Engineer: The target is an Hpt domain-containing protein from Chitinimonas: MMDLHGNTTEFQERLLATFWREAQGHIDAMTPLLAWLEPAASGDNQVRALERLFREAHGLKGAAQVVDRPEIAAQSRQLERLVMSVRQCEQPITSAQAAALIDAVAATQHAVLRDKQG

The starting nanobody, numbered sequentially, is: EVQLVESGGGLVQPGGSLRLSCAASGVISSSADAGWFRQAPGKGREFVATHKRSDGSVRTNYADSVKGRFTISRDNAGNSVYLQMNSLRAEDTAVYYCLFMQPSPSDPGDLDLYWGQGTQVTVSS

Computed backbone of the complex, before any changes:
Amino acid sequence: MMDLHGNTTEFQERLLATFWREAQGHIDAMTPLLAWLEPAASGDNQVRALERLFREAHGLKGAAQVVDRPEIAAQSRQLERLVMSVRQCEQPITSAQAAALIDAVAATQHAVLRDKQG
Amino acid sequence: EVQLVESGGGLVQPGGSLRLSCAASGVISSSADAGWFRQAPGKGREFVATHKRSDGSVRTNYADSVKGRFTISRDNAGNSVYLQMNSLRAEDTAVYYCLFMQPSPSDPGDLDLYWGQGTQVTVSS
């Protein structure tokens, strides 16, 4: 009995510790990108910032799925979808879109912090 | 390898002024974008100001909380960025970080982000 559960528990604990480091890395990479998402203005770096934000959200979603953290995965998925819809508009981002992106990143960060505590 | 060094932080009374400097060592594109961010104890890192040149013209932007009090500027070569902070308030107390952001030379669709190590600004009576 103990051998099966003991080895599984240690492996799961190591995966989760790696996840917390990766999740923080994704959040830290997202935060500066928001400053490049100006409403009604655009530039090549805004396009690059949206692409990077998509990749960070996609990566966090995948990592959260591997360690079975469904709230983090759900918030990351919502952020990923929001970024994708903004990218596809071919228009300068609106104030509403910028606010939604800021809120979605904050929600994702809060989900990570809440789950890590509990 | 680009390294950034911030300086100019310190202790100041409310209403006072400070000027932060950030110097890049290594090669920074003259068209790179630059910014200042800050982090108060127990809080996340937040946007303060940007100086953007990547579009061929200079554009600056500021967080609402610092508009009219802070001014971002940059030398002609683009290797140094500055933050003039006037009318400082207790809520401006934070570690201030500079950032340079530019297209990656090896992958132009990607961004290279370079952060400084931070300089402490403390505003207290």
């Amino acid at each position: 009995m103990m051998d099966l559960h003991g080895n599984t528990t240690e492996f799961q604990e190591r995966l989760l510790a790696t996840f917390w480091r990766e999740a923080q890395g994704h959040i830290d990479a997202m935060t500066p990108l928001l400053a490049w998402l100006e409403p009604a203005a655009s530039g090549d770096n805004q396009v690059r910032a949206l692409e990077r934000l998509f990749r960070e959200a996609h990566g966090l979603k995948g990592a959260a799925q591997v360690v079975d953290r469904p709230e983090i995965a759900a918030q990351s998925r919502q952020l990923e979808r929001l970024v994708m819809s903004v990218r596809q508009c071919e228009q300068p981002i609106t104030s509403a879109q910028a606010a939604a992106l800021i809120d979605a990143v904050a929600a994702t960060q809060h989900a990570v912090l809440r789950d890590k505590q509990g | 390898e680009v390294q950034l060094v911030e300086s100019g932080g310190g202790l100041v009374q409310p209403g006072g002024s400070l000027r932060l400097s950030c110097a890049a060592s290594g090669v920074i594109s003259s068209s790179a974008d630059a910014g200042w961010f800050r982090q108060a104890p127990g809080k996340g890192r937040e946007f303060v100001a940007t100086h953007k040149r990547s579009d061929g013209s200079v554009r600056t932007n500021y967080a609402d909380s610092v508009k009219g009090r802070f001014t971002i500027s940059r030398d002609n070569a683009g290797n140094s960025v500055y933050l003039q902070m006037n009318s400082l308030r207790a809520e401006d107390t934070a570690v201030y970080y500079c950032l340079f952001m530019q297209p990656s030379p090896s992958d132009p669709g990607d961004l290279d982000l370079y952060w400084g190590q931070g300089t402490q600004v403390t505003v207290s009576s």

Analyst: All structures and outcomes here come from structure prediction, not binding measurements.

Engineer: Trial 1 makes Lys52Gly and Arg59Trp in the binder's CDR2. What happens?

Analyst: The pair is predicted to be advantageous and becomes the template. Both old residues form salt bridges with target Glu38. Gly52 makes no lasting contact, but Trp59 lies against target Trp36, Ala40 and Ala41, suggesting that nonpolar packing can outweigh those charge pairs.

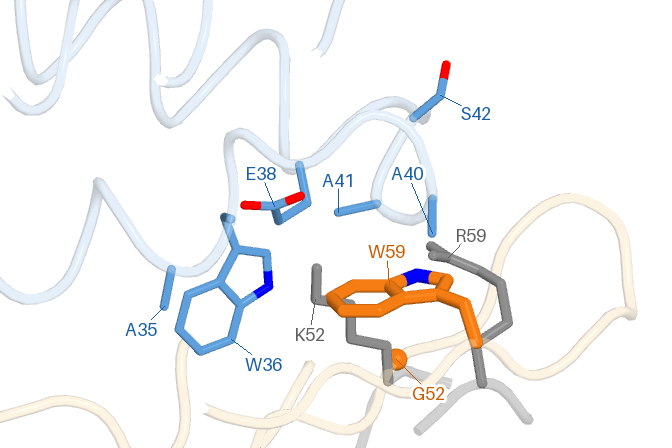
Arg59Trp and Lys52Gly near target Trp36 and Glu38, with old side chains gray, new ones orange and target residues blue. Here and below, any dashes link polar atoms that lie close in one sampled model; the discussion ignores those that don't recur across predictions.

Engineer: Trial 2 combines Trp59Arg with Leu111Ile and Leu113Pro in CDR3.

Analyst: It underperforms badly in silico. Arg59 only grazes target Ala40 and Ser42, Ile111 trades target Ala49 for Asn45, and Pro113 still meets target Pro32. Losing the aromatic packing may contribute, though no swap is isolated.

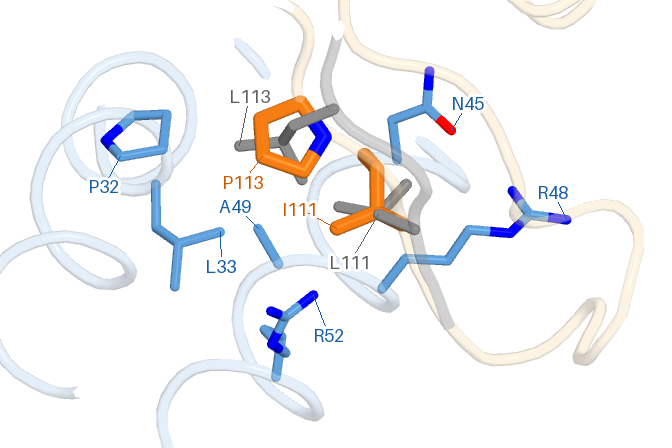
Leu111Ile and Leu113Pro near target Pro32, Arg48 and Ala49.

Engineer: What about Ala34Arg and Gly35Met, in CDR1, for trial 3?

Analyst: They are predicted to be very damaging, leaving no reliable pose. Binder Ala34 only brushes target Trp36 and Gly35 has no steady contact, so these sites may simply lack room for long side chains.

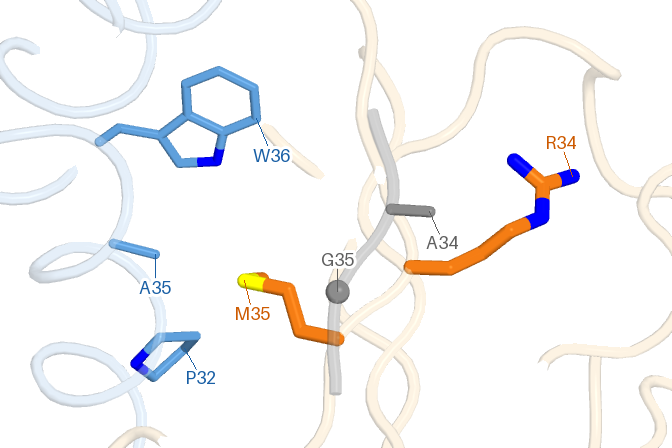
Gly35Met and Ala34Arg near target Pro32, Ala35 and Trp36.

Engineer: Trial 4 pairs Ser31His in CDR1 with Trp59Ile.

Analyst: This falls far below the template in silico, and its placement is uncertain. Binder Ser31 has a backbone hydrogen bond with target Asn45, while Trp59 covers a nonpolar patch that isoleucine may be too small to span.

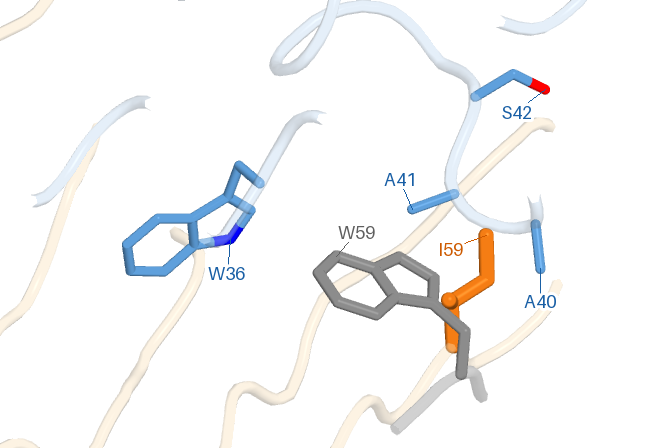
Trp59Ile beside target Trp36, Ala40 and Ala41.

Engineer: Trial 5 brings Gly52Arg and Asp55Gly in CDR2, plus Met101Gly in CDR3.

Analyst: The trio outperforms in silico and is the new template. Binder Arg52 now rests on target Trp36, as arginine's flat, charged end often does on aromatic rings. Gly101 largely gives up methionine's contact with that ring, and binder Thr50 and Trp59 lose theirs. Position 55 has no steady contact either way. The credit can't be divided.

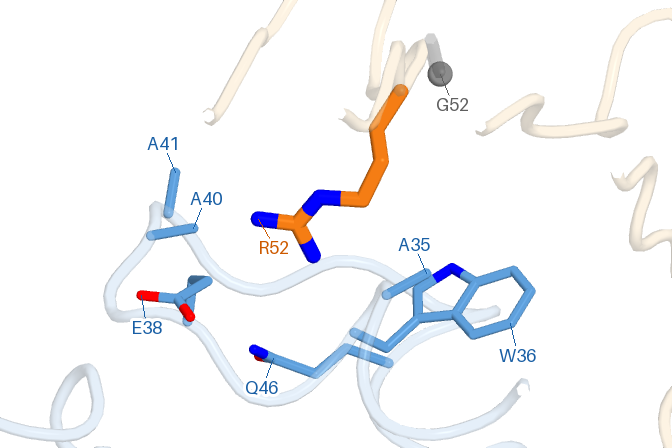
Gly52Arg near target Trp36, Glu38 and Ala41.

Engineer: How does trial 6, Trp59Leu with Pro103Tyr in CDR3, fare?

Analyst: It is predicted to be severely damaging, with no dependable pose. In the template, Trp59 touches target Ala40 and Pro103 sits against target Arg48. A smaller packing surface or a less rigid loop could be responsible.

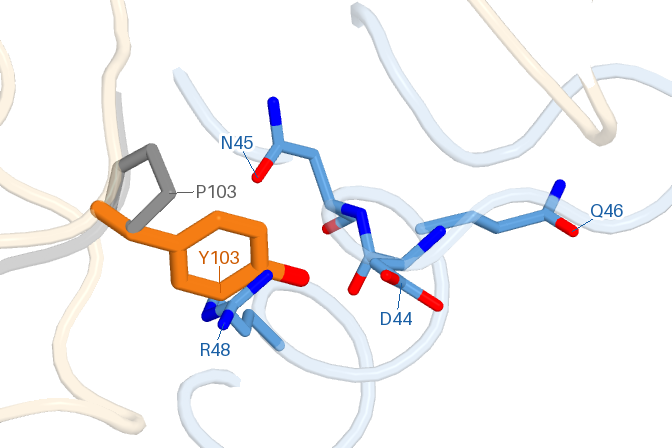
Pro103Tyr, overlaid on the earlier pose, near target Asn45 and Arg48.

Engineer: Trial 7 gives the binder Arg52Gln, with Leu99Gly and Asp110Lys in CDR3.

Analyst: It strongly underperforms in silico, and no convincing complex emerges. Glycine removes the side chain that meets target Pro32 and Trp36. Binder Asp110 forms salt bridges with target Arg52 and Arg55, which would probably repel lysine.

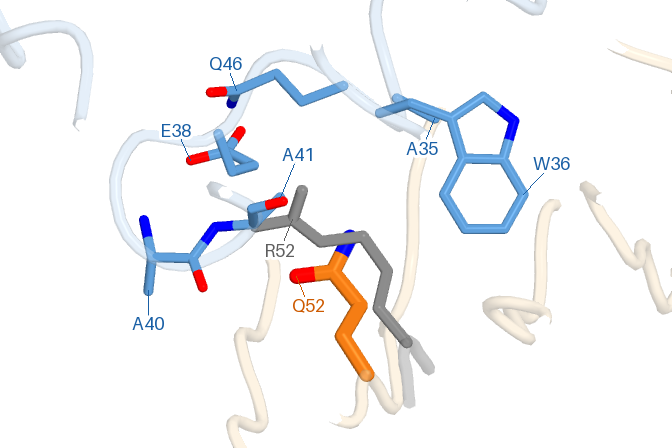
Binder Arg52Gln near target Trp36 and Glu38.

Engineer: Trial 8 tries binder Arg52Leu and Leu111Ile.

Analyst: Together they are predicted to be highly damaging, leaving the pose unresolved. Both original residues touch target Trp36, and Leu111 also fits against target Asn45, Arg48 and Ala49. Isoleucine branches nearer the backbone and may suit that niche poorly, but this trial can't separate the swaps.

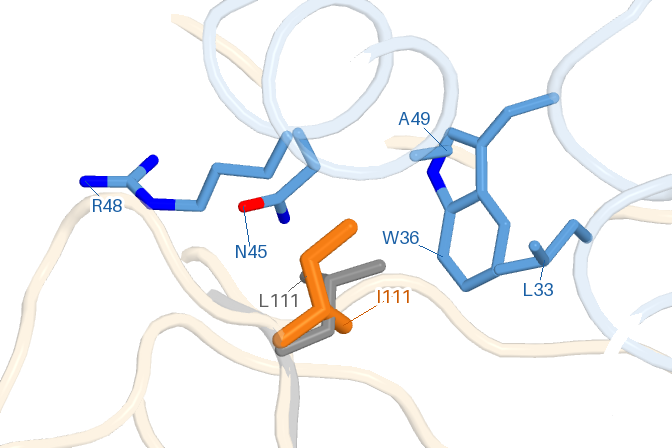
Leu111Ile, overlaid on the earlier pose, among target Trp36, Asn45, Arg48 and Ala49.

Engineer: And binder Arg52Lys with Gly101Phe, in trial 9?

Analyst: That underperforms by a wide margin in silico, without a trustworthy pose. Lysine keeps the charge but lacks arginine's flat end, and phenylalanine might crowd target Trp36 and Asn45, which Gly101 only skims.

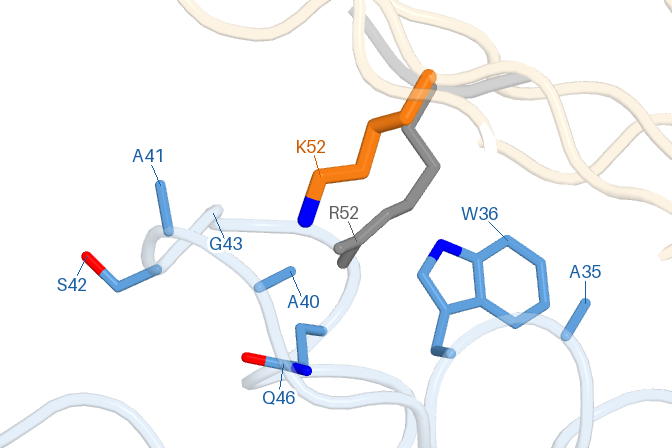
Binder Arg52Lys, overlaid on the earlier pose, near target Trp36 and Ala41.

Engineer: Trial 10 makes Asp33Glu in CDR1, along with Leu111Arg and Leu113Arg.

Analyst: The set is predicted to be very damaging, and the binder can't be placed reliably. Its Asp33 hydrogen bonds to target Trp36 and Asn45, a geometry that longer glutamate may upset. Both leucines touch target Trp36, and arginines there would bring charge into nonpolar packing near target Arg48.

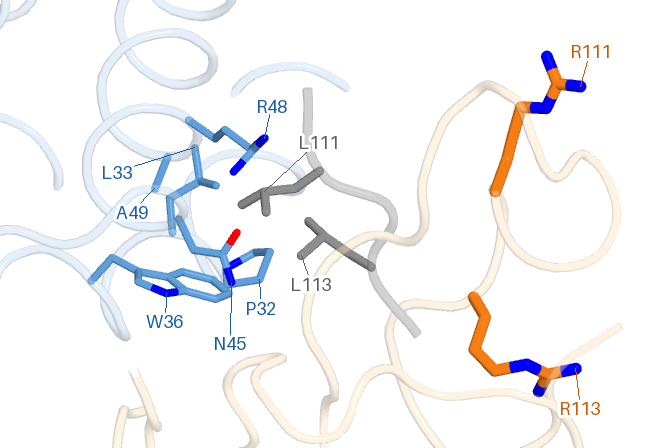
Leu111Arg and Leu113Arg, overlaid on the earlier pose, near target Pro32, Trp36 and Arg48.

Engineer: Trial 11 is Ser57Arg in CDR2 with Leu113Pro.

Analyst: In silico, it underperforms heavily. Neither residue at binder position 57 makes lasting contact. Leu113 reaches target Pro32 and Trp36, whereas proline keeps only Pro32 and restricts the backbone, making it the likelier cause.

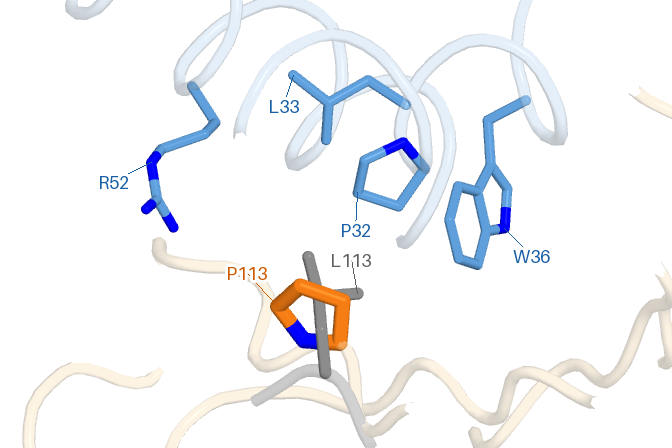
Leu113Pro beside target Pro32 and Trp36.

Engineer: What do binder Arg52Tyr and the CDR3 swap Gly109Ser do in trial 12?

Analyst: They are predicted to be severely damaging, with no clear pose. Tyrosine may fit poorly where arginine meets target Trp36. Binder Gly109 hardly reaches target Arg48, but might allow a turn that serine disfavors. The contacts don't settle it.

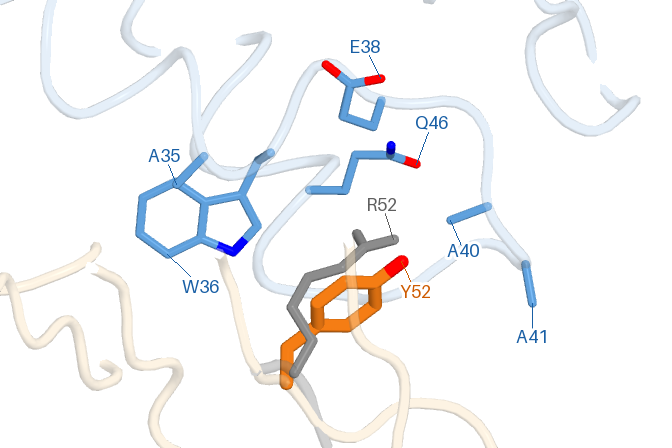
Binder Arg52Tyr, overlaid on the earlier pose, near target Trp36 and Glu38.

Engineer: Trial 13 combines Ser54Arg in CDR2 with Pro108Ile and Asp110Tyr in CDR3.

Analyst: It greatly underperforms in silico, and the binder docks differently. In the template, Ser54 and Pro108 hydrogen bond with target Ser42 and Arg48 respectively, and Asp110 supplies salt bridges. Now Ile108 meets target Ala17, Tyr110 lies against target Phe11, Arg14 and Leu15, and Arg54 approaches the like charge of target Arg14. Losing those polar anchors may explain the move.

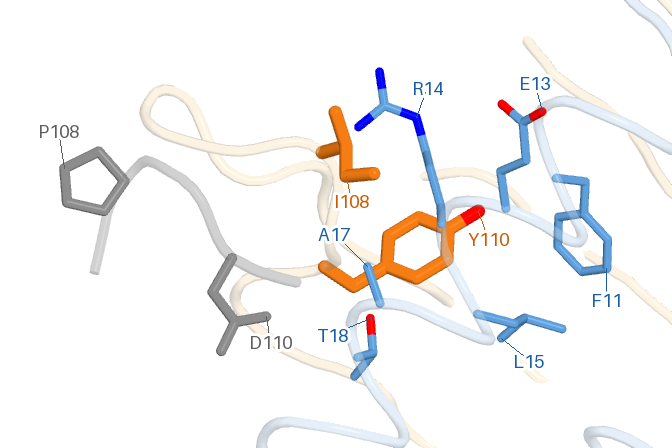
Asp110Tyr and Pro108Ile near target Phe11, Arg14 and Ala17, with the old binder overlaid on the new pose.

Engineer: Trial 14 puts Arg52Glu and Pro103Leu into the binder.

Analyst: The result is predicted to be highly damaging, and the pose is in doubt. Glutamate replaces a partner of target Trp36 and could be repelled by target Glu38, while leucine may loosen the loop beside target Arg48.

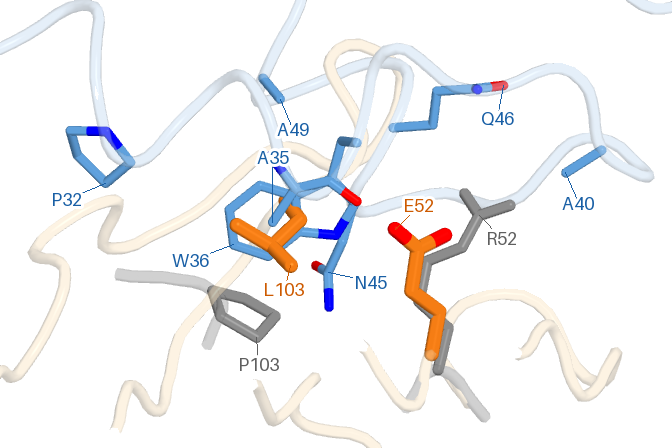
Binder Arg52Glu and Pro103Leu, overlaid on the earlier pose, near target Trp36 and Asn45.

Engineer: Trial 15 takes Thr50Met and Arg52Leu, both in CDR2.

Analyst: This pair is predicted to be advantageous and becomes the template. Where Thr50 only brushes target Ala35, Met50 packs against Ala35 and Trp36. Leu52 keeps the contact with target Trp36 and adds Ala41, plausibly giving the ring a fuller nonpolar cover. Leu52 also appears in trial 8, so either Leu111Ile is the problem there or Leu52 needs Met50.

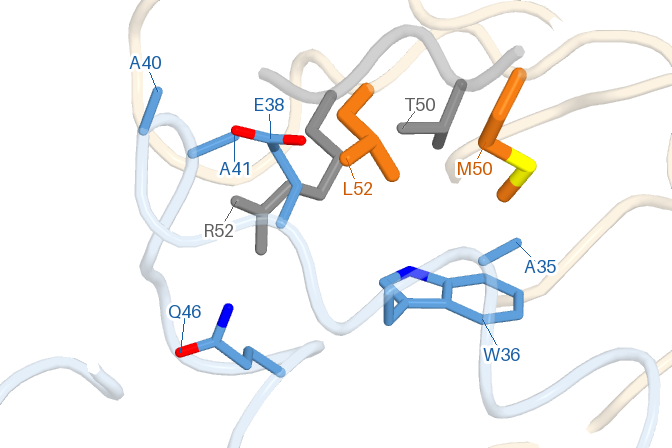
Binder Arg52Leu and Thr50Met near target Ala35, Trp36 and Ala41.

Engineer: How about Gly101Glu and Asp110Ser in trial 16?

Analyst: They underperform sharply in silico, with no credible pose. Serine can't keep Asp110's salt bridge to target Arg55, and glutamate may bury a charge beside target Trp36.

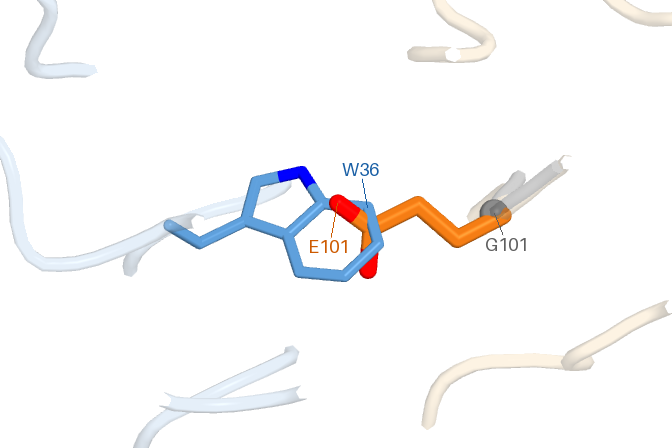
Gly101Glu, overlaid on the earlier pose, beside target Trp36.

Engineer: Trial 17 makes Ser31Thr, Trp59Phe and Leu113Ile.

Analyst: These are predicted to be tolerated, finishing about level, so the template stays. Thr31 retains the backbone hydrogen bond with target Asn45, Phe59 still covers target Glu38, Ala40 and Ala41, and Ile113 still meets target Pro32 and Trp36. Similar chemistry seems to suffice.

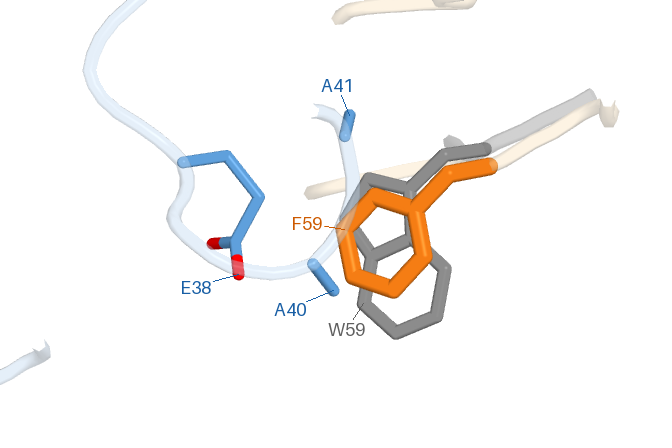
Trp59Phe beside target Glu38, Ala40 and Ala41.

Engineer: Which design is best overall?

Analyst: The trial 15 template, which far outperforms the start in silico and has a confidently predicted interface. It carries Thr50Met, Lys52Leu, Asp55Gly, Arg59Trp and Met101Gly: EVQLVESGGGLVQPGGSLRLSCAASGVISSSADAGWFRQAPGKGREFVAMHLRSGGSVWTNYADSVKGRFTISRDNAGNSVYLQMNSLRAEDTAVYYCLFGQPSPSDPGDLDLYWGQGTQVTVSS

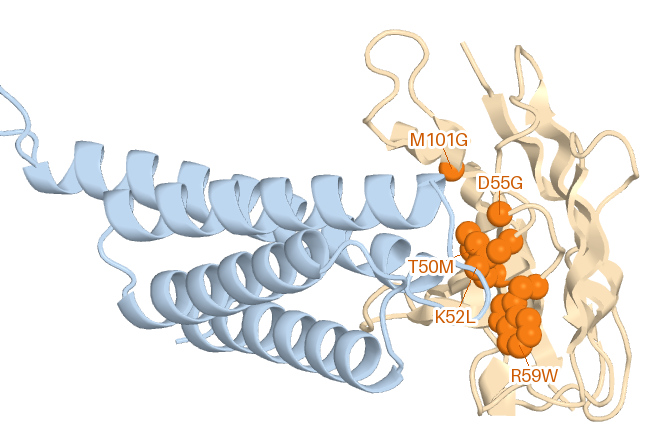
The final complex, with the target pale blue, the binder pale orange and side chains that differ from the start as orange spheres.

Engineer: What does this target want from a binder?

Analyst: The predictions favor nonpolar side chains around target Trp36, supplied by binder Met50, Leu52, Leu99, Leu111 and leucine or isoleucine at 113. An aromatic at binder position 59 covers the target's Glu38 to Ala41 loop, while framework Phe37, Phe47 and Trp115 cover the patch around target Pro32 and Ala35. They also favor keeping binder Asp33 for hydrogen bonds to target Trp36 and Asn45, Pro103 and Pro108 beside target Arg48, and acidic Asp110 facing target Arg55.

They argue against bulk at binder positions 34 and 35, isoleucine or arginine at 111, proline or arginine at 113, and losing the ring at 59 or the acid at 110. Every trial combines swaps, so each single-position preference remains an inference.